# Antibody Fv substitutions against an Asp23/Gls24 family protein

The target is an Asp23/Gls24 family envelope stress response protein from a Chloroflexota bacterium.

Target sequence: MNESQTIEVQTEFDVFMARMQVRKLARAVGFDITNQARIALATSSLARALRLGETYHGYVNIDCLGDGSRSGMRVACKAIQVNDFEVGARTFTDVKWLVDELTIEELPTNDLQVTVVKRIA

Starting Fv, numbered sequentially along each chain: VH: EVKLVESGGGLVKLGGSLKLSCAASGFTLSYYSMSWVRQTPEKRLELVAAIEFDDDKKYYPDTVKGLFTISRDNAKNTLYLQMSRLKSEDTALYYCTRLKGSVGFKKTMDYWGQGTSVTVSS VL: DIVLTQSTSSLSASLGDRVTITCRASQDISDYLSWYQQRPDGTVKLLIYYADELYSGVPSRFSGSGSGTDYSLTITNLEQEDIATYFCQQYYGSTSSTFGGGTKLEIK

Computed backbone of the complex, before any changes:
Amino acid sequence: MNESQTIEVQTEFDVFMARMQVRKLARAVGFDITNQARIALATSSLARALRLGETYHGYVNIDCLGDGSRSGMRVACKAIQVNDFEVGARTFTDVKWLVDELTIEELPTNDLQVTVVKRIA
Amino acid sequence: EVKLVESGGGLVKLGGSLKLSCAASGFTLSYYSMSWVRQTPEKRLELVAAIEFDDDKKYYPDTVKGLFTISRDNAKNTLYLQMSRLKSEDTALYYCTRLKGSVGFKKTMDYWGQGTSVTVSS
Amino acid sequence: DIVLTQSTSSLSASLGDRVTITCRASQDISDYLSWYQQRPDGTVKLLIYYADELYSGVPSRFSGSGSGTDYSLTITNLEQEDIATYFCQQYYGSTSSTFGGGTKLEIK
């Protein structure tokens, strides 16, 4: 299943909704219960680390990856116009053990995007 | 424009020491895991050191463990490789590389410098 | 350590050709495989990661395929700039990343 969804984040409630949608899609993709919980927690923890729905507005992009044996999920959190945000040495420590990949990107429009990937098996 | 520029290579005697530098530009060094990859005269590529973006976690293969030290200065946006007790087998072209992700060493290298040459002579 | 074997060390082809370069792993690496291009001047660029994902800015005439232990890089419509040595790299596992021996591509 190659599905893509975008959730606009303006409030902390939107972070909760993004977490719930990630968990729903993780079940549909075929993650077991433990990993459904892990990718959902990683999503909300990442959004909070970026202060999405608090200081910054932005988006959560959810991509279902692969088909069959190569299934997984990519979740990208983008904070818009990040002027006074600094990524510290341990900002994403709690997120990184929940996922297989974590990538930080500084975008030309002064946006900050952090992407996580979790794969089945 | 991501750029990685290595320096500090040269001719060094057996048992000697050398410190390589890698000046990074176009990105914030502290957001990425980084590595050093060498290419031997036989054209074989070998990862020799890696450092994780958000802590002091470092990786070395057994061939250089205890002999090479990777480090970085985030304020200078610069990566280092300290090499000690150099052997003829350490003769190589040394590349600075950026890993395509920030977590762990389970990654690919999305940017490479042009390399700095190290020759170990007797 | 996981050994990657590129059984062909050198190959020649004509402009416009399609070529396939293979890489075999000594164990299942779950698609954690990348392909690099090293040009004669020493410049190294990432082409493909996760077996078949095209890196940003890489021409679509490059593609990756394979699974388990057997992987391939395919180049279509060969151009003069494709003269290079191509390396596979596995990044499966937590500590060890290894490279294939390389395949040198020459244009006739």
């Amino acid at each position: 299943m190659n599905e893509s969804q975008t959730i606009e984040v303006q409030t902390e409630f939107d972070v909760f909704m993004a977490r719930m949608q990630v968990r729903k899609l993780a079940r549909a993709v075929g993650f077991d219960i433990t990993n459904q919980a892990r990718i959902a927690l990683a999503t909300s923890s990442l959004a909070r680390a970026l202060r999405l729905g608090e200081t910054y507005h932005g988006y959560v992009n959810i991509d279902c990856l692969g088909d069959g044996s190569r299934s997984g999920m990519r979740v990208a959190c983008k904070a818009i116009q990040v002027n006074d945000f600094e990524v510290g040495a341990r900002t994403f420590t709690d997120v990184k053990w929940l996922v297989d990949e974590l990538t930080i990107e500084e975008l030309p429009t002064n946006d900050l995007q952090v992407t996580v990937v979790k794969r089945i098996a | 424009e991501v750029k990685l520029v290595e320096s500090g290579g040269g001719l060094v005697k057996l048992g000697g020491s050398l410190k390589l530098s890698c000046a990074a530009s176009g990105f914030t060094l502290s957001y990425y895991s980084m590595s050093w990859v060498r290419q031997t005269p036989e054209k074989r590529l070998e990862l020799v050191a890696a450092i994780e973006f958000d802590d002091d976690k470092k990786y070395y293969p057994d061939t250089v463990k205890g002999l090479f030290t990777i480090s970085r200065d985030n304020a200078k946006n610069t990566l280092y490789l300290q090499m000690s007790r150099l052997k003829s087998e350490d003769t190589a072209l040394y590349y600075c590389t950026r890993l395509k992700g920030s977590v762990g060493f389970k990654k690919t290298m999305d940017y490479w410098g042009q390399g700095t040459s190290v020759t170990v002579s007797s | 350590d996981i050994v990657l074997t590129q059984s062909t060390s050198s190959l020649s082809a004509s402009l416009g050709d399609r070529v396939t370069i293979t890489c075999r792993a000594s164990q299942d690496i779950s698609d954690y495989l990348s392909w690099y291009q090293q040009r004669p001047d020493g410049t190294v660029k990432l082409l493909i990661y996760y077996a078949d994902e095209l890196y940003s800015g890489v021409p679509s005439r490059f593609s990756g395929s394979g699974s388990g232990t057997d992987y391939s890089l395919t180049i279509t419509n060969l151009e003069q700039e494709d003269i290079a040595t191509y390396f596979c790299q596995q990044y499966y596992g937590s500590t060890s990343s290894t490279f294939g021996g390389g395949t040198k591509l020459e244009i006739k």

All structures and changes in binding described here are computed predictions, not measurements.

## Trial 1: CDR-H2

Heavy-chain Glu52→Asn is predicted to weaken binding sharply. Glu52 forms a salt bridge with Lys96 on a target helix, and the variant has no reliable pose. Neutral asparagine is also shorter, so lost charge and lost reach may both contribute.

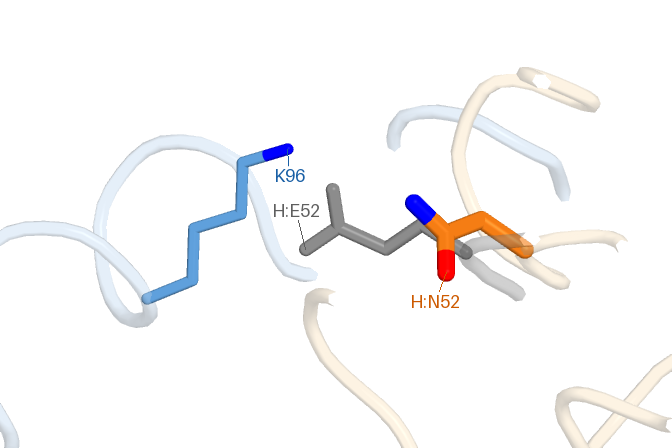
Heavy-chain Glu52→Asn near target Lys96, with the old side chain gray, the new one orange and target residues blue. The close-ups each come from a single predicted structure, whose polar contacts are dashed; the text counts only contacts that most of the models share.

## Trial 2: CDR-H1

With heavy-chain Phe27→Trp + Tyr31→Trp, predicted affinity is essentially unchanged. Either residue at position 27 only grazes target Glu106. Trp31 keeps the tyrosine's packing against target Val87, Ile104 and Glu106 and extends to Gly88, Ala89 and Leu112. The broader contact brings no net benefit, and the working design remains the starting Fv.

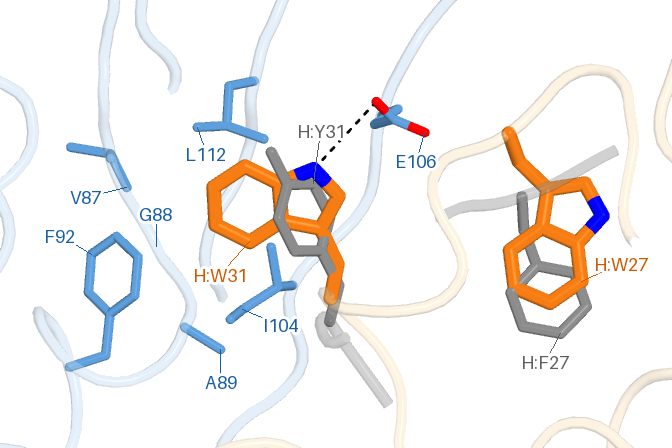
Heavy-chain Phe27→Trp + Tyr31→Trp beside target Val87, Ala89, Ile104, Glu106 and Leu112.

## Trial 3: CDR-H1 and CDR-L2

Heavy-chain Tyr31→Glu + light-chain Asp52→Tyr makes the Fv much less likely to bind, by the model. No dependable pose emerges. Glutamate would put negative charge on a partly hydrophobic patch beside target Glu106, while tyrosine cannot replace Asp52's salt bridge to target Arg70. Either could be responsible.

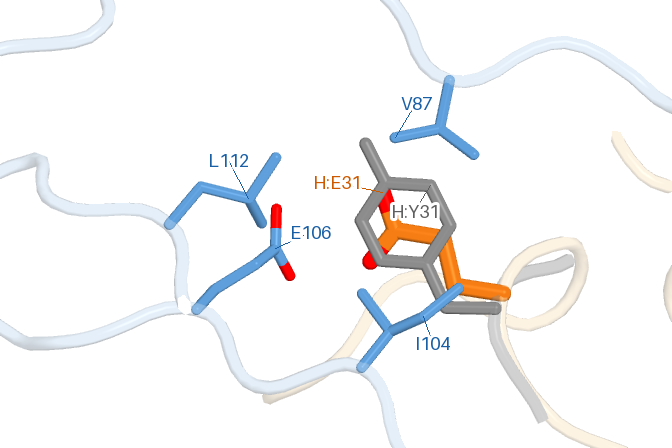
Heavy-chain Tyr31→Glu, laid onto the earlier pose, near target Val87, Ile104 and Glu106.

## Trial 4: CDR-H2 and CDR-L2

For heavy-chain Asp54→Val + light-chain Glu53→Trp, predicted affinity falls steeply. Asp54 hydrogen-bonds to target Thr93 and forms a salt bridge with Lys96; valine can do neither. Glu53 has no stable target contact, making position 54 the likelier cause, though the pairing and the uncertain pose leave this open.

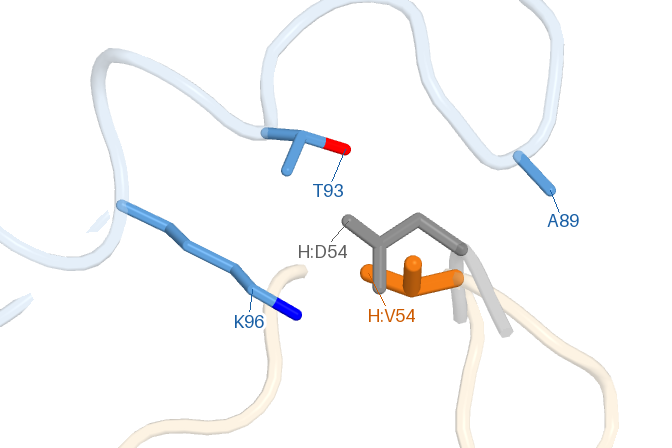
Heavy-chain Asp54→Val near target Ala89, Thr93 and Lys96.

## Trial 5: CDR-H3

Heavy-chain Gly101→Arg is far inferior by the score. Gly101 lightly touches Leu102 and Thr103 on a target strand, and the variant cannot be placed with confidence. Arginine may crowd this close approach or disfavor a backbone shape that glycine allows.

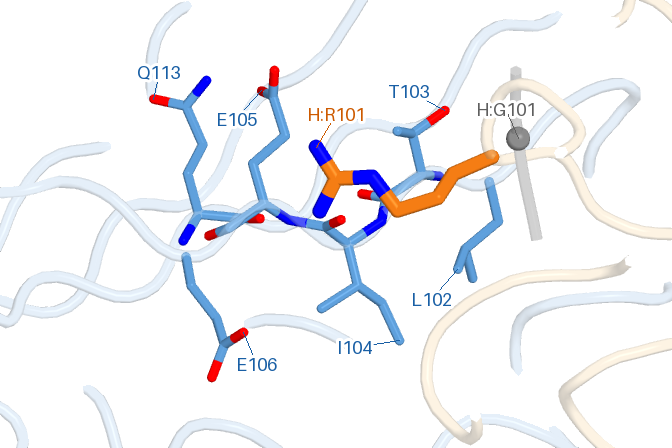
Heavy-chain Gly101→Arg, laid onto the earlier pose, near target Leu102, Thr103 and Ile104.

## Trial 6: CDR-H1

Heavy-chain Thr28→Asn leaves predicted affinity about level and is not kept. Threonine's hydrogen bond to target Glu106 gives way to a glancing contact. The bond appears dispensable, at least when the replacement is small and polar.

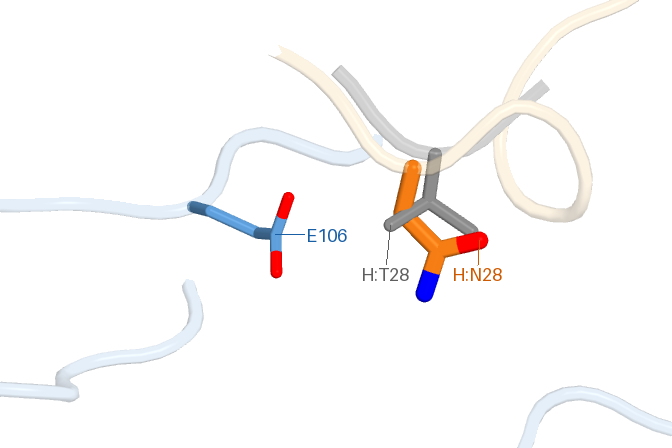
Heavy-chain Thr28→Asn beside target Glu106.

## Trial 7: CDR-H1

After heavy-chain Tyr31→Asn, predicted affinity decreases greatly. The model finds no convincing pose once the ring lying against target Val87, Ile104 and Glu106 is gone. Since tryptophan is tolerated here and the glutamate variant also fares poorly, a large aromatic surface seems to be the requirement.

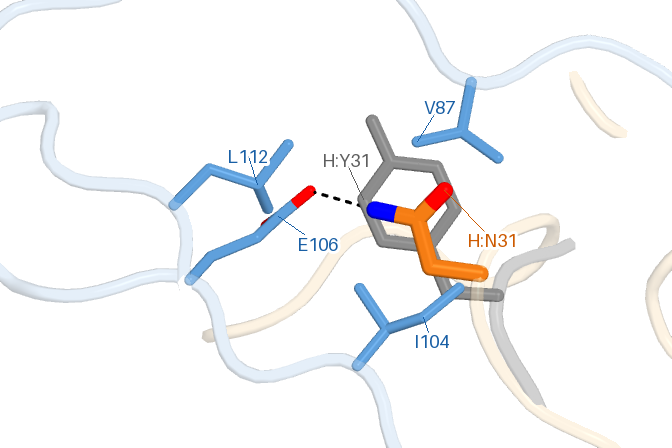
Heavy-chain Tyr31→Asn near target Val87, Ile104, Glu106 and Leu112.

## Trial 8: CDR-L1 and CDR-L2

Light-chain Asp31→Ser + Asp52→Glu is roughly equal to the working design by the score. Both aspartates form salt bridges with Arg70 in a target loop. Ser31 offers a hydrogen bond instead, while Glu52 keeps the bridge and adds packing. A backbone hydrogen bond to Arg70 passes from light-chain Tyr50 to Gly66. These exchanges apparently balance, and the pair is not adopted.

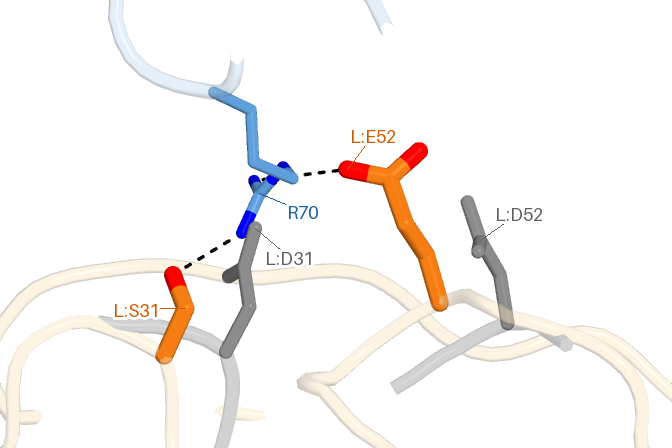
Light-chain Asp31→Ser + Asp52→Glu around target Arg70.

## Trial 9: CDR-L3

Light-chain Tyr92→Asp is predicted to strengthen binding and enters the working design. Neither residue makes steady contact with the target. Elsewhere, heavy-chain Lys100 gains a salt bridge to target Glu101, and heavy-chain Val103 settles against target Trp97. The effect may be indirect, through the positioning of CDR-H3, but the contacts do not show how.

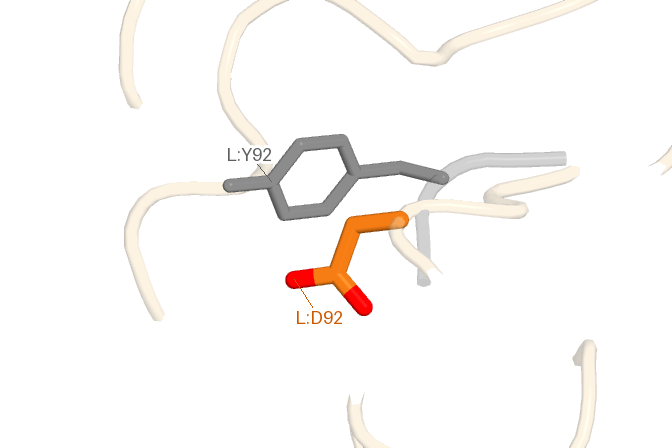
Light-chain Tyr92→Asp, with no target residue close enough to be drawn.

## Trial 10: CDR-H1

With heavy-chain Thr28→Ile, predicted affinity falls a long way. Isoleucine rests against target Glu106 without hydrogen-bonding. CDR-H3 gains contacts with target Leu102 but loses its new ones with Glu101 and Trp97. Asparagine gave up the Glu106 bond harmlessly in the earlier design, so the cost more plausibly comes from a nonpolar group beside the carboxylate, or from the CDR-H3 rearrangement.

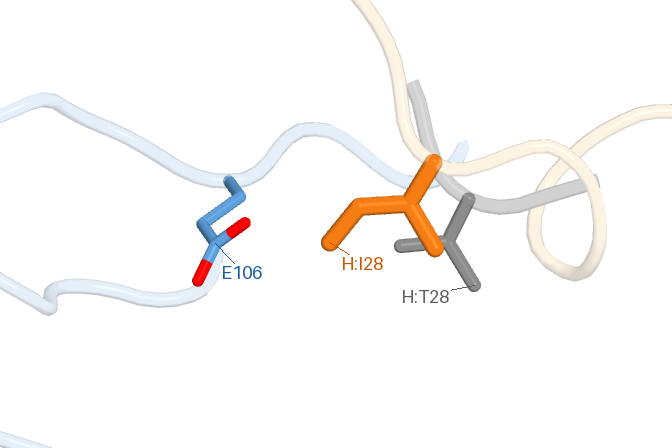
Heavy-chain Thr28→Ile beside target Glu106.

## Trial 11: CDR-H3

Heavy-chain Val103→Gly + Thr108→Arg makes the Fv much more likely to bind, by the model, and both substitutions join the working design. Glycine only brushes target Lys96 and Trp97, where valine packed. Unlike threonine, Arg108 engages the target, taking over the Glu101 salt bridge from heavy-chain Lys100, which now lies against target Thr103.

Light-chain Tyr32 gains a hydrogen bond to target Asp100, while light-chain Asp31 loses its packing against target Arg70 but keeps the salt bridge. Arginine suits this acidic strand and glycine may let the loop settle, but neither is tested alone.

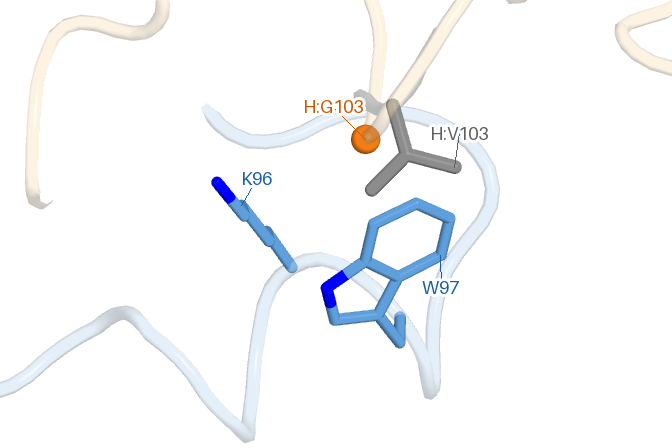
Heavy-chain Val103→Gly beside target Lys96 and Trp97.

## Trial 12: CDR-H3 and CDR-L1

Heavy-chain Lys106→Arg + light-chain Tyr32→Phe is predicted to weaken binding substantially. Arginine keeps lysine's salt bridge to target Asp100 but not its packing, and phenylalanine lacks the hydroxyl that bonds to the same aspartate. Light-chain Tyr50 also loses its backbone hydrogen bond to target Arg70. Although both changes are conservative, the Asp100 site seems to demand more than matching charge.

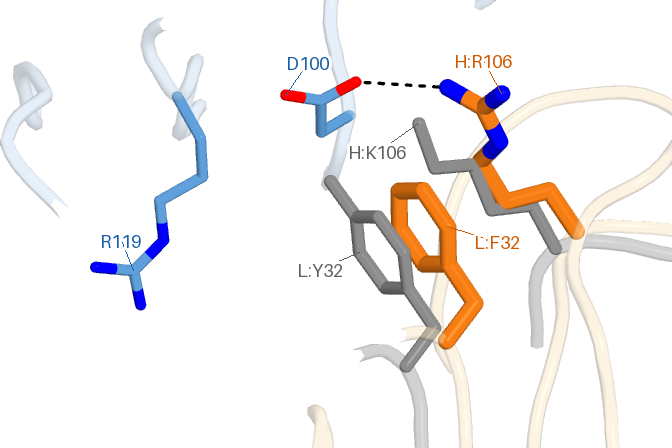
Light-chain Tyr32→Phe + heavy-chain Lys106→Arg near target Asp100 and Arg119.

## Trial 13: CDR-H2 and CDR-L1

For heavy-chain Phe53→Ser + light-chain Asp31→Trp, predicted affinity decreases markedly. Serine trades the ring's packing against target Ala89, Phe92 and Ile104 for a hydrogen bond to Lys96, and heavy-chain Glu52 and Asp55 lose their bridges to that lysine. Tryptophan spreads over target Ser69, Arg70 and Ala121 but forfeits the Arg70 salt bridge. The light-chain Tyr32 bond to target Asp100 also disappears. The new contacts probably cannot offset such widespread losses.

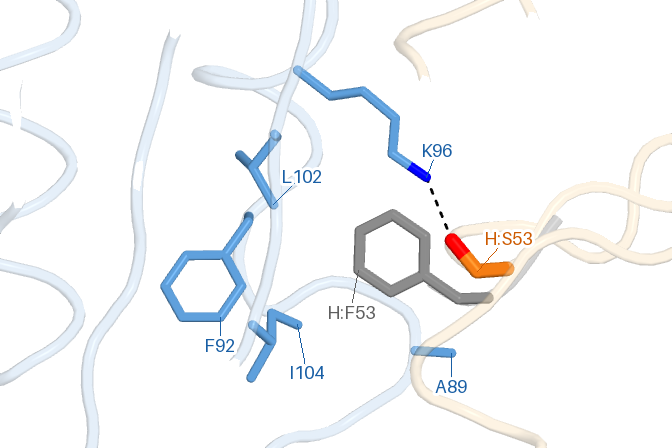
Heavy-chain Phe53→Ser near target Ala89, Phe92, Lys96 and Ile104.

## Trial 14: CDR-H2 and CDR-L1

Heavy-chain Asp55→Ser + light-chain Asp31→Arg is greatly inferior by the score. Serine abandons the salt bridge to target Lys96, and arginine turns attraction to target Arg70 into a close approach of like charges. Light-chain Tyr50 loses its hold on Arg70, although light-chain Glu53 gains a bridge to target Arg119. Poorer charge matching at either site could explain the result.

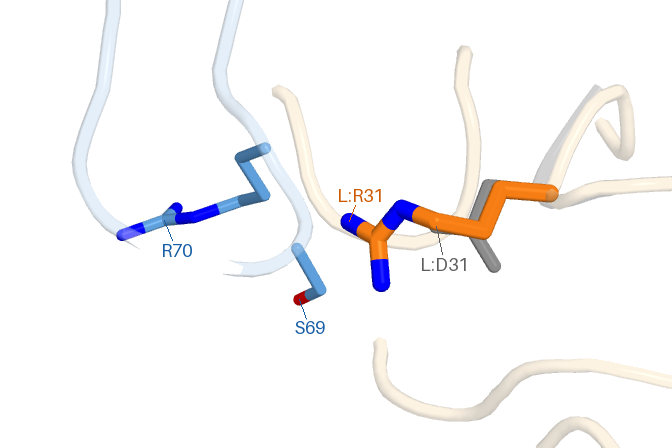
Light-chain Asp31→Arg beside target Ser69 and Arg70.

## Trial 15: CDR-H2

With heavy-chain Phe53→Lys + Tyr59→Ser, the Fv is far less likely to bind, by the model. Its pose is unresolved. Lysine would bring positive charge into the hydrophobic patch near target Lys96, whereas Tyr59 has no lasting target contact. Together with trial 13, this points to Phe53 as important, though neither trial isolates it.

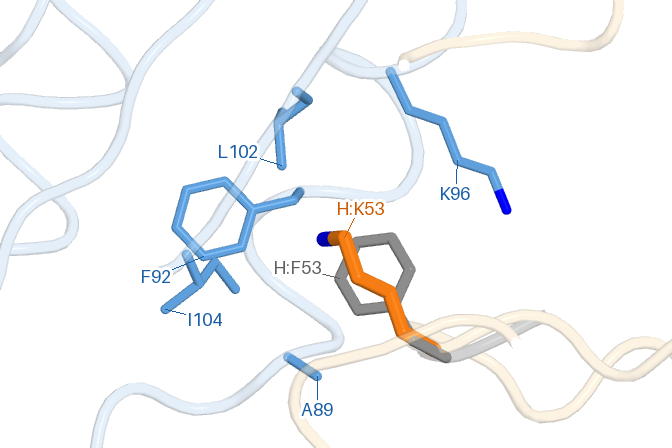
Heavy-chain Phe53→Lys, laid onto the earlier pose, near target Ala89, Phe92, Lys96 and Ile104.

## Trial 16: CDR-H1

Heavy-chain Ser30→Trp makes predicted affinity fall sharply. Serine just skims target Glu86 and Ala89. Tryptophan presses against Ala89, while heavy-chain Phe53 and Asp54 lose their packing there, and Asp54 its packing against target Thr93. Phe53 instead meets target Lys96 and Leu102. The bulky ring appears to displace well-seated neighbors.

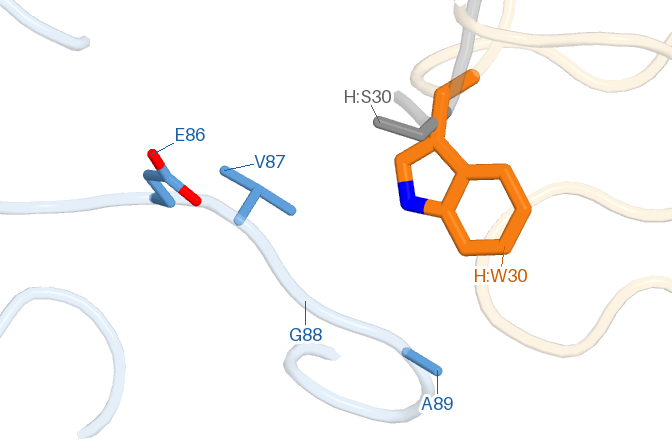
Heavy-chain Ser30→Trp near target Glu86, Val87, Gly88 and Ala89.

## The final design and what the target favors

The best design comes from trial 11 and carries light-chain Tyr92→Asp and heavy-chain Val103→Gly + Thr108→Arg. Its predicted binding is far stronger than that of the starting Fv, and its interface is modelled with confidence.

Final sequence: VH: EVKLVESGGGLVKLGGSLKLSCAASGFTLSYYSMSWVRQTPEKRLELVAAIEFDDDKKYYPDTVKGLFTISRDNAKNTLYLQMSRLKSEDTALYYCTRLKGSGGFKKRMDYWGQGTSVTVSS VL: DIVLTQSTSSLSASLGDRVTITCRASQDISDYLSWYQQRPDGTVKLLIYYADELYSGVPSRFSGSGSGTDYSLTITNLEQEDIATYFCQQYDGSTSSTFGGGTKLEIK

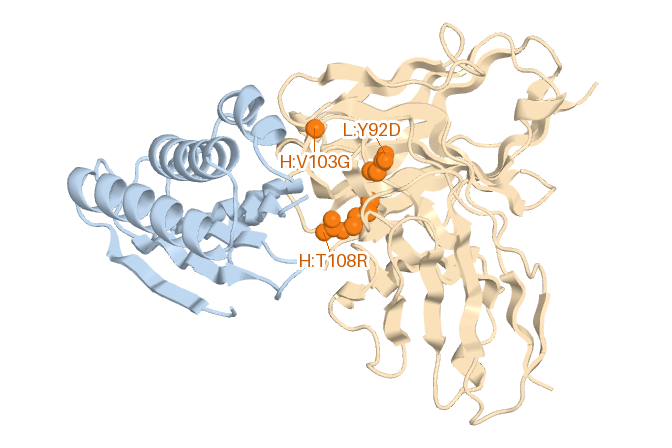
The final complex, with the target pale blue, the binder pale orange and side chains that differ from the start as orange spheres.

The predictions favor matching each charged patch. Target Lys96 takes acidic side chains at heavy-chain 52, 54 and 55, with the most direct evidence for Glu52. Target Arg70 takes light-chain Asp31, Tyr50 and Asp52, and tolerates Ser31 paired with Glu52. Target Asp100 and Glu101 suit heavy-chain Lys106 and Arg108, supported by the hydroxyl of light-chain Tyr32.

Hydrophobic patches favor aromatic rings: heavy-chain Tyr31 or Trp31 against target Val87 and Ile104, and probably heavy-chain Phe53 against target Ala89, Phe92 and Ile104. Heavy-chain Gly101 is best kept, allowing backbone hydrogen bonding with target Leu102. The model also favors heavy-chain Gly103 alongside Arg108 and, apparently indirectly, light-chain Asp92.

The predictions argue against bulk at heavy-chain 30 or 101, a hydrophobic residue at heavy-chain 28, positive charge facing target Arg70, and removing acids around target Lys96. Added packing alone brings no predicted gain in these trials, and it can disturb contacts already in place.